# Walking the interface between a minibinder and an AAA family ATPase

The starting design is a 92-residue minibinder that rests its second and third helices against an AAA family ATPase from Chloroflexota. All structures here are computed, and so are the effects on binding, none of which has been checked by experiment.

Target sequence: MDSPLISIVGPCSAGKSELARRLRAVGYRVKEVRQEHSGIPTLWRRFSSPDCLIYLDVDLQSAAQREGLEKPSSWWVEEREVRLVHAREHADLYIDTSALTPAEIFERALEFLDTEVTERNKKFHHRGH

Starting design: GARALRESILELLAIQRAAGNEPAVDVLREFLAIFEAARRAYEAATGDPDGLSAYSYERLTRGFFDIFHEIYPDEDDPEGRRLRERYRRRLQ

Structure prediction before any mutation:
């Protein structure tokens, strides 16, 4: 069996790249989906079928601080309400990263994925393929 | 400009249609509609029949390359490399 595909979606500055790096380092197959610019809310599933979708969120003020900006970009509201809403509603795991360190984000994701991957493997073997 | 972006979307769409890549065809058709809506809004606001605002052009060009990356995710794909270079030159 191929290893599960984990896709990560979320607004800019939510920590997608760092989480992907850490999950890959422990052997997960991970894809970051760039949904911020196309205007296609379902892009995360149009070219792949992820086994698990992780949505990383961050509030506007925390995102501004992480970018070194005095205030949020004016377009970040549309990003969340239009471009990312579909992924957020379909996520298997939602993490608000606003008050979390990269290590804490990784720990939450890893705990979930270890459980989810185990349960998917049990279901696959029970289906009688 | 806007004309170059439209031409790039249409060209990529034709390539993917000829290749039978239906997910890419569907996404590019949807993206073309988004592009044309932005174009029509700009024309309605400014009277310019051919342009886009600098902001919309930048956003839509980034969106085009986001979709391109989904179609050609392997940086070593010769067709992807050739087309990527073509569109980078055309759209800068």
């Amino acid at each position: 069996m191929d290893s599960p595909l984990i896709s990560i979606v979320g607004p800019c500055s939510a920590g997608k790249s760092e989480l992907a790096r850490r999950l890959r380092a422990v052997g997960y197959r991970v894809k970051e989906v760039r949904q911020e610019h196309s205007g296609i809310p379902t892009l995360w599933r149009r070219f792949s079928s992820p086994d698990c979708l992780i949505y990383l969120d961050v509030d506007l003020q925390s995102a501004a601080q992480r970018e070194g900006l005095e205030k949020p970009s004016s377009w970040w509201v549309e990003e969340r309400e239009v471009r990312l809403v579909h992924a957020r509603e379909h996520a298997d795991l939602y993490i608000d990263t606003s008050a979390l360190t990269p290590a804490e984000i990784f720990e939450r994701a890893l705990e979930f994925l270890d459980t989810e991957v185990t349960e998917r493997n049990k279901k696959f073997h029970h289906r009688g393929h | 400009g806007a004309r170059a972006l439209r031409e790039s979307i249409l060209e990529l769409l034709a390539i993917q249609r000829a290749a039978g890549n239906e997910p890419a065809v569907d996404v590019l058709r949807e993206f073309l509609a988004i592009f044309e809506a932005a174009r029509r809004a700009y024309e309605a606001a400014t009277g310019d029949p051919d342009g886009l605002s600098a902001y919309s052009y930048e956003r839509l060009t980034r969106g085009f390359f986001d979709i391109f990356h989904e179609i050609y995710p392997d940086e070593d794909d010769p067709e992807g490399r050739r087309l990527r270079e073509r569109y980078r030159r055309r759209l800068q």

Along binder helix 2, Ala24 and Val27 lie against target Phe47, while Glu30 touches target Ile40 and forms a salt bridge with target Arg46. Binder Phe31 and Ile34 cover target Ser38 and Gly39.

Along binder helix 3, Arg59 pairs with target Glu78, Arg62 and Asp66 meet target His37, and Ile67 touches target Ser38. Binder Glu70 pairs with target Lys31 and joins Ile71 against target Phe47.

Each mutant carries edits to the binder and is compared with the current lead, the best design so far.

## Proline 23 to threonine, aspartate 26 to serine

Once these helix 2 edits are made, the binder is predicted to grip more tightly than the starting design. Both old residues only graze the target. Thr23 now rests on target Phe47, and Ser26 hydrogen-bonds to target Arg46. Losing a proline may also steady the helix, though neither edit can be credited alone. This mutant becomes the current lead.

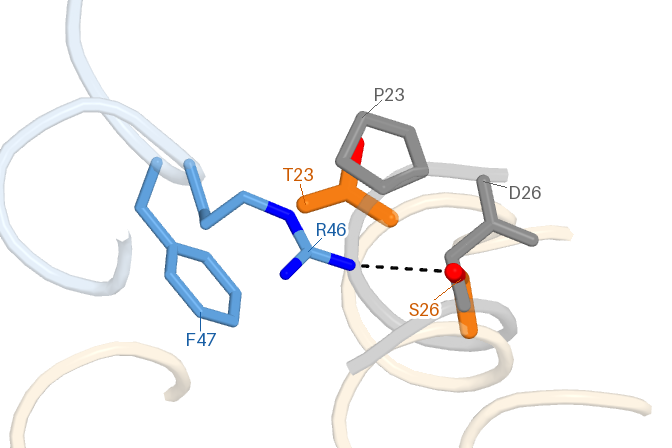
Proline 23 to threonine and aspartate 26 to serine near target Arg46 and Phe47, with old side chains gray, new ones orange and target residues blue. Each close-up shows one of several predicted models, with close polar atoms joined by dashes; a bond that most other predictions lack is treated as absent in the text.

## Alanine 24 to serine, glutamate 30 to aspartate, glycine 63 to alanine, isoleucine 71 to valine

With these four edits, modelled binding goes down. Ser24 slips from target Phe47, and Asp30 keeps its bridge to target Arg46 but loses Ile40. Ala63 remains marginal, and Val71 still meets Phe47. Elsewhere, binder Phe31 leaves target Ser38, and binder Asp66 trades a hydrogen bond for a salt bridge. Thinner packing may explain the drop, and the edits are discarded.

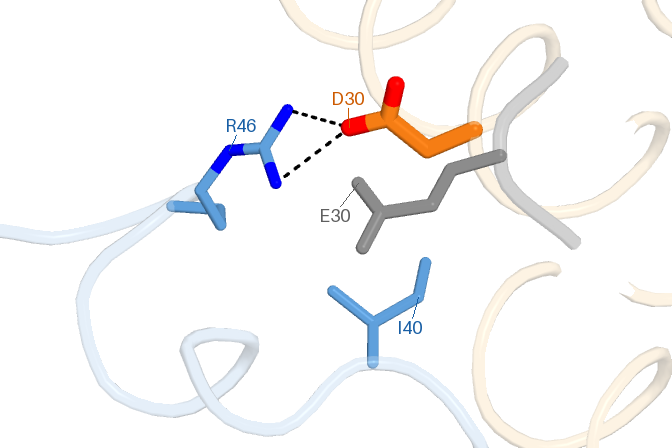
Glutamate 30 to aspartate, with target Ile40 and Arg46.

## Valine 27 to lysine, glutamate 30 to proline, arginine 59 to histidine, aspartate 66 to glutamate

Predicted affinity for this combination is sharply down, so the current lead stands. The mutant cannot be placed reliably, leaving its contacts unknown. Proline could disrupt helix 2 while removing the bridge to target Arg46, and Lys27 would bring positive charge near that arginine.

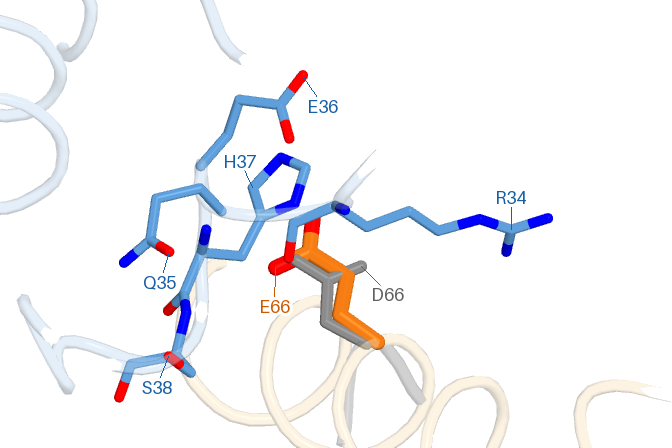
Aspartate 66 to glutamate, laid onto the earlier design's pose, with target Arg34 through Ser38.

## Glutamate 30 to aspartate, histidine 69 to tyrosine

Once this pair is introduced, the binder is expected to hold more loosely than the current lead. On helix 3, Tyr69 lies against target Arg34 as histidine does. Asp30 again keeps target Arg46 and loses Ile40, suggesting that glutamate's extra carbon supplies useful packing, although the edit is not isolated. Neither is kept.

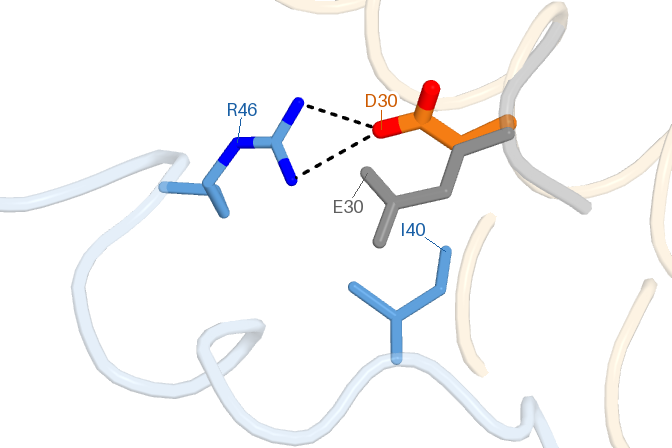
Glutamate 30 to aspartate beside target Ile40 and Arg46.

## Isoleucine 71 to valine

With valine at this helix 3 position, computed binding stays put. The smaller side chain still reaches target Phe47, so the missing carbon seems dispensable. The current lead keeps isoleucine.

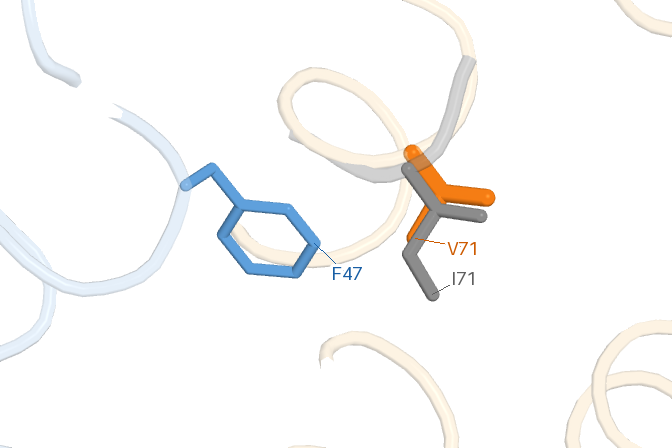
Isoleucine 71 to valine, with target Phe47.

## Arginine 62 to phenylalanine

Predicted affinity is flat for phenylalanine here on helix 3. Both side chains lean on target His37, which suggests that the contact does not depend on charge. Arginine stays.

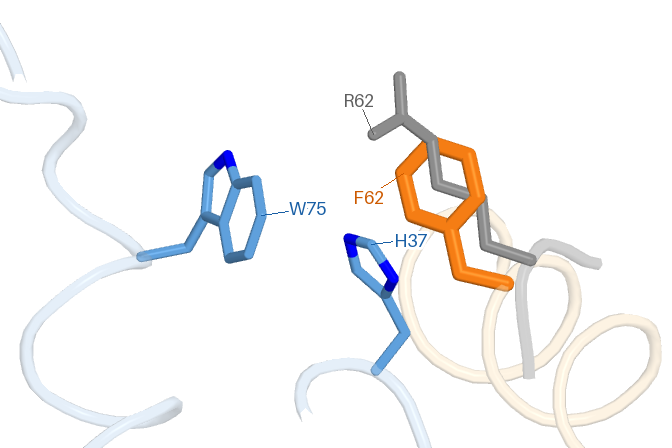
Arginine 62 to phenylalanine, with target His37 and Trp75.

## Valine 27 to isoleucine, glutamate 70 to glutamine

With both edits in place, the predicted grip is far looser than the current lead's. Ile27 adds target Ile40 and Leu43 to valine's contacts, possibly crowding the site. Gln70 keeps its packing but turns the salt bridge with target Lys31 into a hydrogen bond. Either could be costly, and both are dropped.

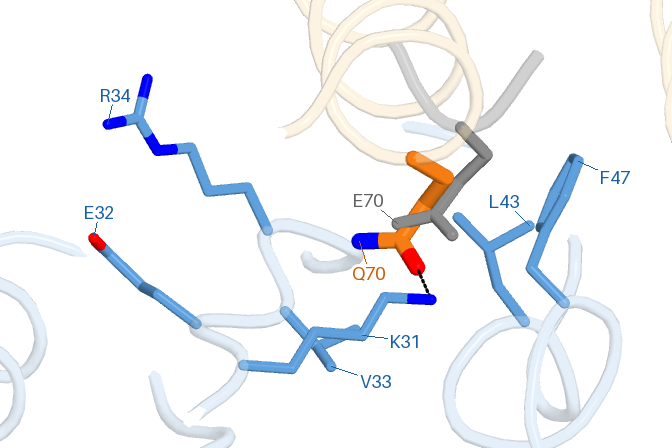
Glutamate 70 to glutamine, with target residues including Lys31, Leu43 and Phe47.

## Glycine 63 to glutamine

When this helix 3 glycine becomes glutamine, modelled binding holds steady. Glycine hardly reaches target His37 and Ser38, whereas glutamine touches both and hydrogen-bonds to the target's Gly39 backbone. However, binder Ala24 and Phe31 lose their packing, perhaps cancelling the gain. Glycine stays.

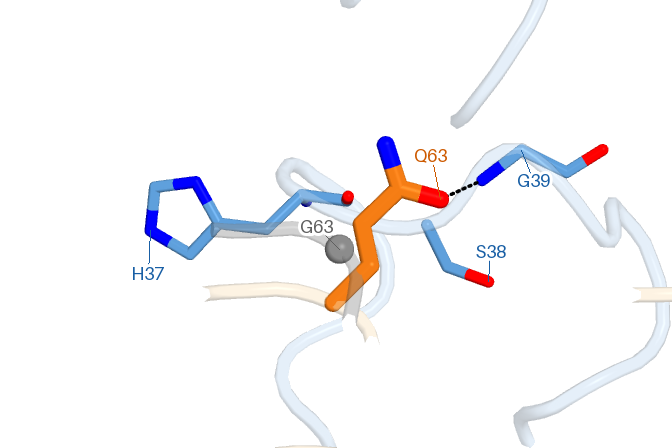
Glycine 63 to glutamine, with target His37, Ser38 and Gly39.

## Arginine 29 to glutamate, phenylalanine 31 to aspartate, tyrosine 55 to glutamate, glutamate 75 to proline

Predicted affinity is up for these four edits, and all enter the current lead. Their own contacts do not explain why: Asp31 gives up target Ser38, Glu55 only brushes target Trp75, and binder positions 29 (helix 2) and 75 (a loop) have no stable contact before or after.

Elsewhere, binder Arg59 and Asp66 gain salt bridges to target Glu78 and Arg34, respectively. Asp66 also escapes the like charge of target Glu36, though it loses a hydrogen bond to the target's backbone, and binder Ala24 eases off target Phe47. The benefit may come from a shift in how the helices sit.

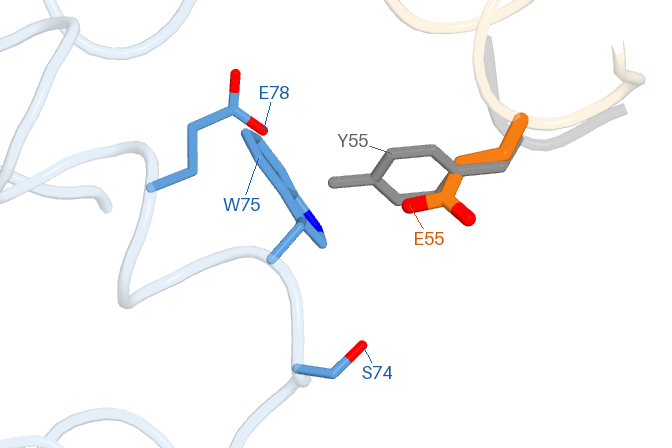
Tyrosine 55 to glutamate, with target Ser74, Trp75 and Glu78.

## Leucine 13 to isoleucine

After this helix 1 edit, the binder is expected to grip about as tightly as the current lead. Neither residue makes a lasting contact with the target, and leucine stays.

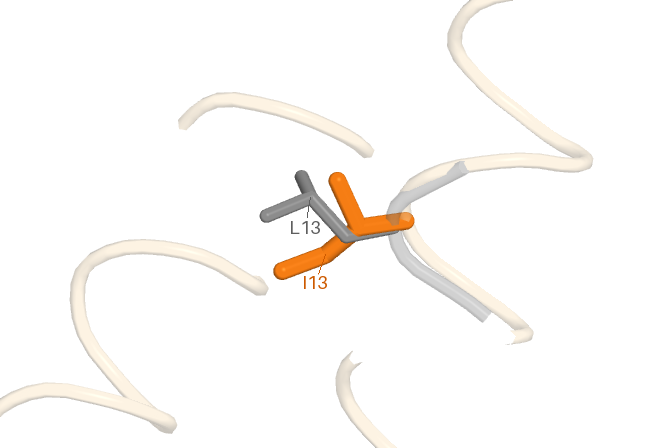
Leucine 13 to isoleucine, with no target residue near enough to draw.

## Isoleucine 71 to methionine

With methionine here, computed binding is essentially unchanged. It meets target Phe47 just as isoleucine and valine do, so the site seems tolerant of hydrophobic shape. Binder Arg59 also parts from the like-charged target Arg83, without evident benefit. Isoleucine stays.

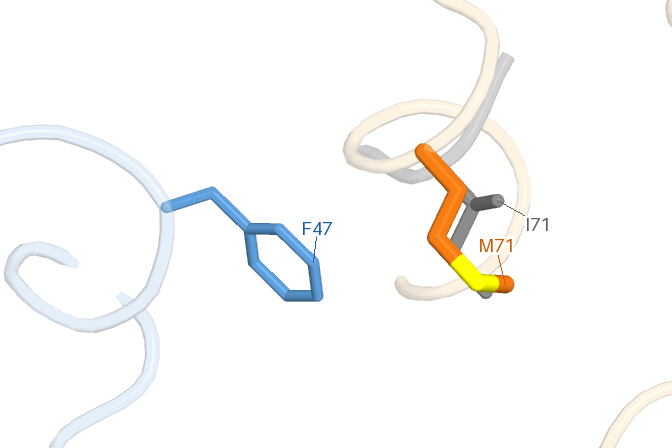
Isoleucine 71 to methionine, with target Phe47.

## Valine 27 to isoleucine

Predicted affinity for this edit alone is sharply down. Isoleucine keeps target Arg46 and Phe47 and adds Ile40, but more contact need not mean a better fit. Its extra carbon may overfill a snug site, which could also explain the earlier loss alongside Gln70. Valine stays.

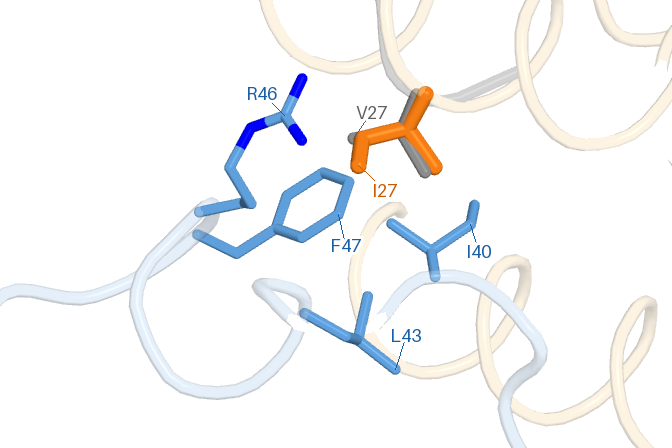
Valine 27 to isoleucine, with target Ile40, Leu43, Arg46 and Phe47.

## Aspartate 66 to leucine

Once leucine takes this helix 3 position, the binder is predicted to hold more tightly than the current lead. It gives up aspartate's salt bridge to target Arg34 and hydrogen bond to His37, yet lies against both residues and reaches target Ser38. Binder Glu55 also gains packing and a hydrogen bond with target Trp75.

Burying a charge means stripping away its water, so a nonpolar side chain may cover this patch at lower cost. The edit is carried forward.

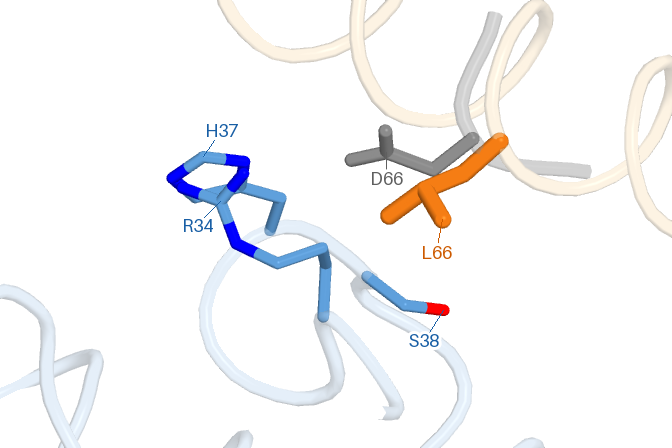
Aspartate 66 to leucine, with target Arg34, His37 and Ser38.

## Aspartate 31 to glutamate, isoleucine 34 to leucine

With these helix 2 edits, modelled binding stays level. Binder position 31 still only skims target Ile40, and Leu34 covers target Gly39 as isoleucine does. Chemistry and contacts change little, and neither edit is kept.

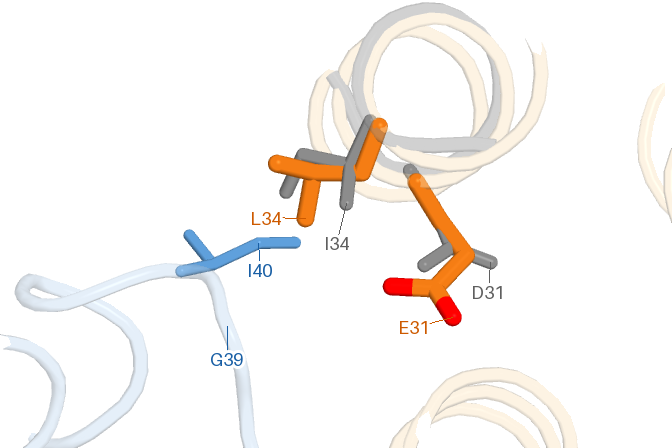
Isoleucine 34 to leucine and aspartate 31 to glutamate, with target Gly39 and Ile40.

## Glutamate 70 to arginine

Predicted affinity for this charge reversal is far lower, and no dependable pose emerges. Glutamate pairs with target Lys31 and touches Phe47, so arginine probably replaces attraction to the lysine with repulsion. Glutamate stays.

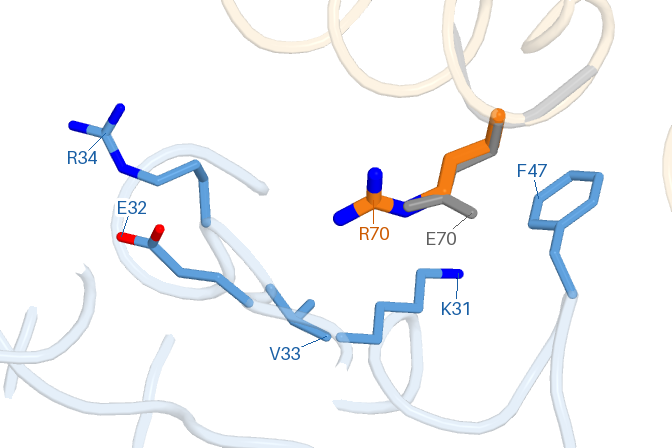
Glutamate 70 to arginine, laid onto the earlier design's pose, with target Lys31 through Arg34 and Phe47.

## Alanine 24 to leucine, serine 26 to tryptophan, leucine 66 to asparagine, isoleucine 71 to valine

Once all four edits are made, the expected grip is far looser than the current lead's, and the binder's placement is uncertain. Leu24 and Trp26 may crowd target Phe47 and Arg46, while Asn66 removes leucine's nonpolar surface. Val71 makes little difference alone in an earlier lead, so the others are likelier causes. None is kept.

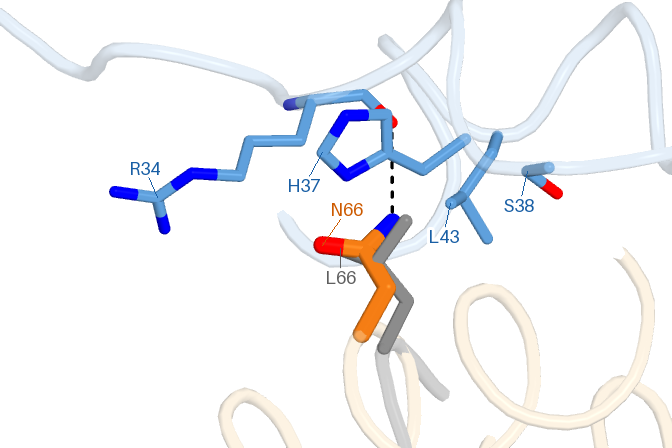
Leucine 66 to asparagine, with target Arg34, His37, Ser38 and Leu43.

## Isoleucine 34 to asparagine

With asparagine at this helix 2 position, computed binding stays about where it is. Packing against target Gly39 gives way to a hydrogen bond with its backbone, and binder Ile67 picks up target Ile40. The trade appears even, and isoleucine stays.

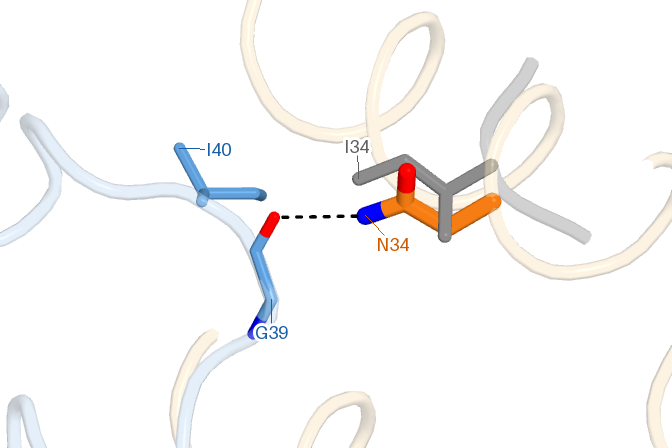
Isoleucine 34 to asparagine, with target Gly39 and Ile40.

## The final design and what this target wants

The best design is the mutant that introduces Leu66, and it is predicted to bind far better than the start. It also carries Thr23, Ser26, Glu29, Asp31, Glu55 and Pro75.

Final design: GARALRESILELLAIQRAAGNETAVSVLEEDLAIFEAARRAYEAATGDPDGLSAESYERLTRGFFLIFHEIYPDPDDPEGRRLRERYRRRLQ

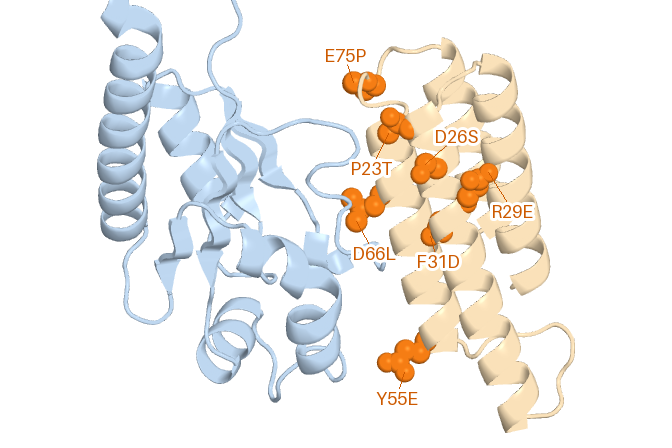
The whole final complex, with the target pale blue, the binder pale orange and side chains that differ from the start as orange spheres.

On binder helix 2, the predictions favor a close fit to the target loop bearing Ile40, Arg46 and Phe47. That means valine at 27, a glutamate at 30 long enough to both pack and pair, and the small polar Thr23 and Ser26, which are supported as a pair.

On binder helix 3, they favor nonpolar leucine at 66 over target Arg34, His37 and Ser38, and acidic glutamate at 70 opposite target Lys31. Binder Glu55 and Arg59 extend the interface to target Trp75 and Glu78, though neither is tested alone.

Other binder positions are more forgiving. Position 71 accepts several hydrophobic residues, 62 takes arginine or phenylalanine, and 34 can either pack or hydrogen-bond. The predictions argue against extra bulk at 27 and positive charge at 70 and, less directly, against aspartate or proline at 30 and large residues at 24 and 26.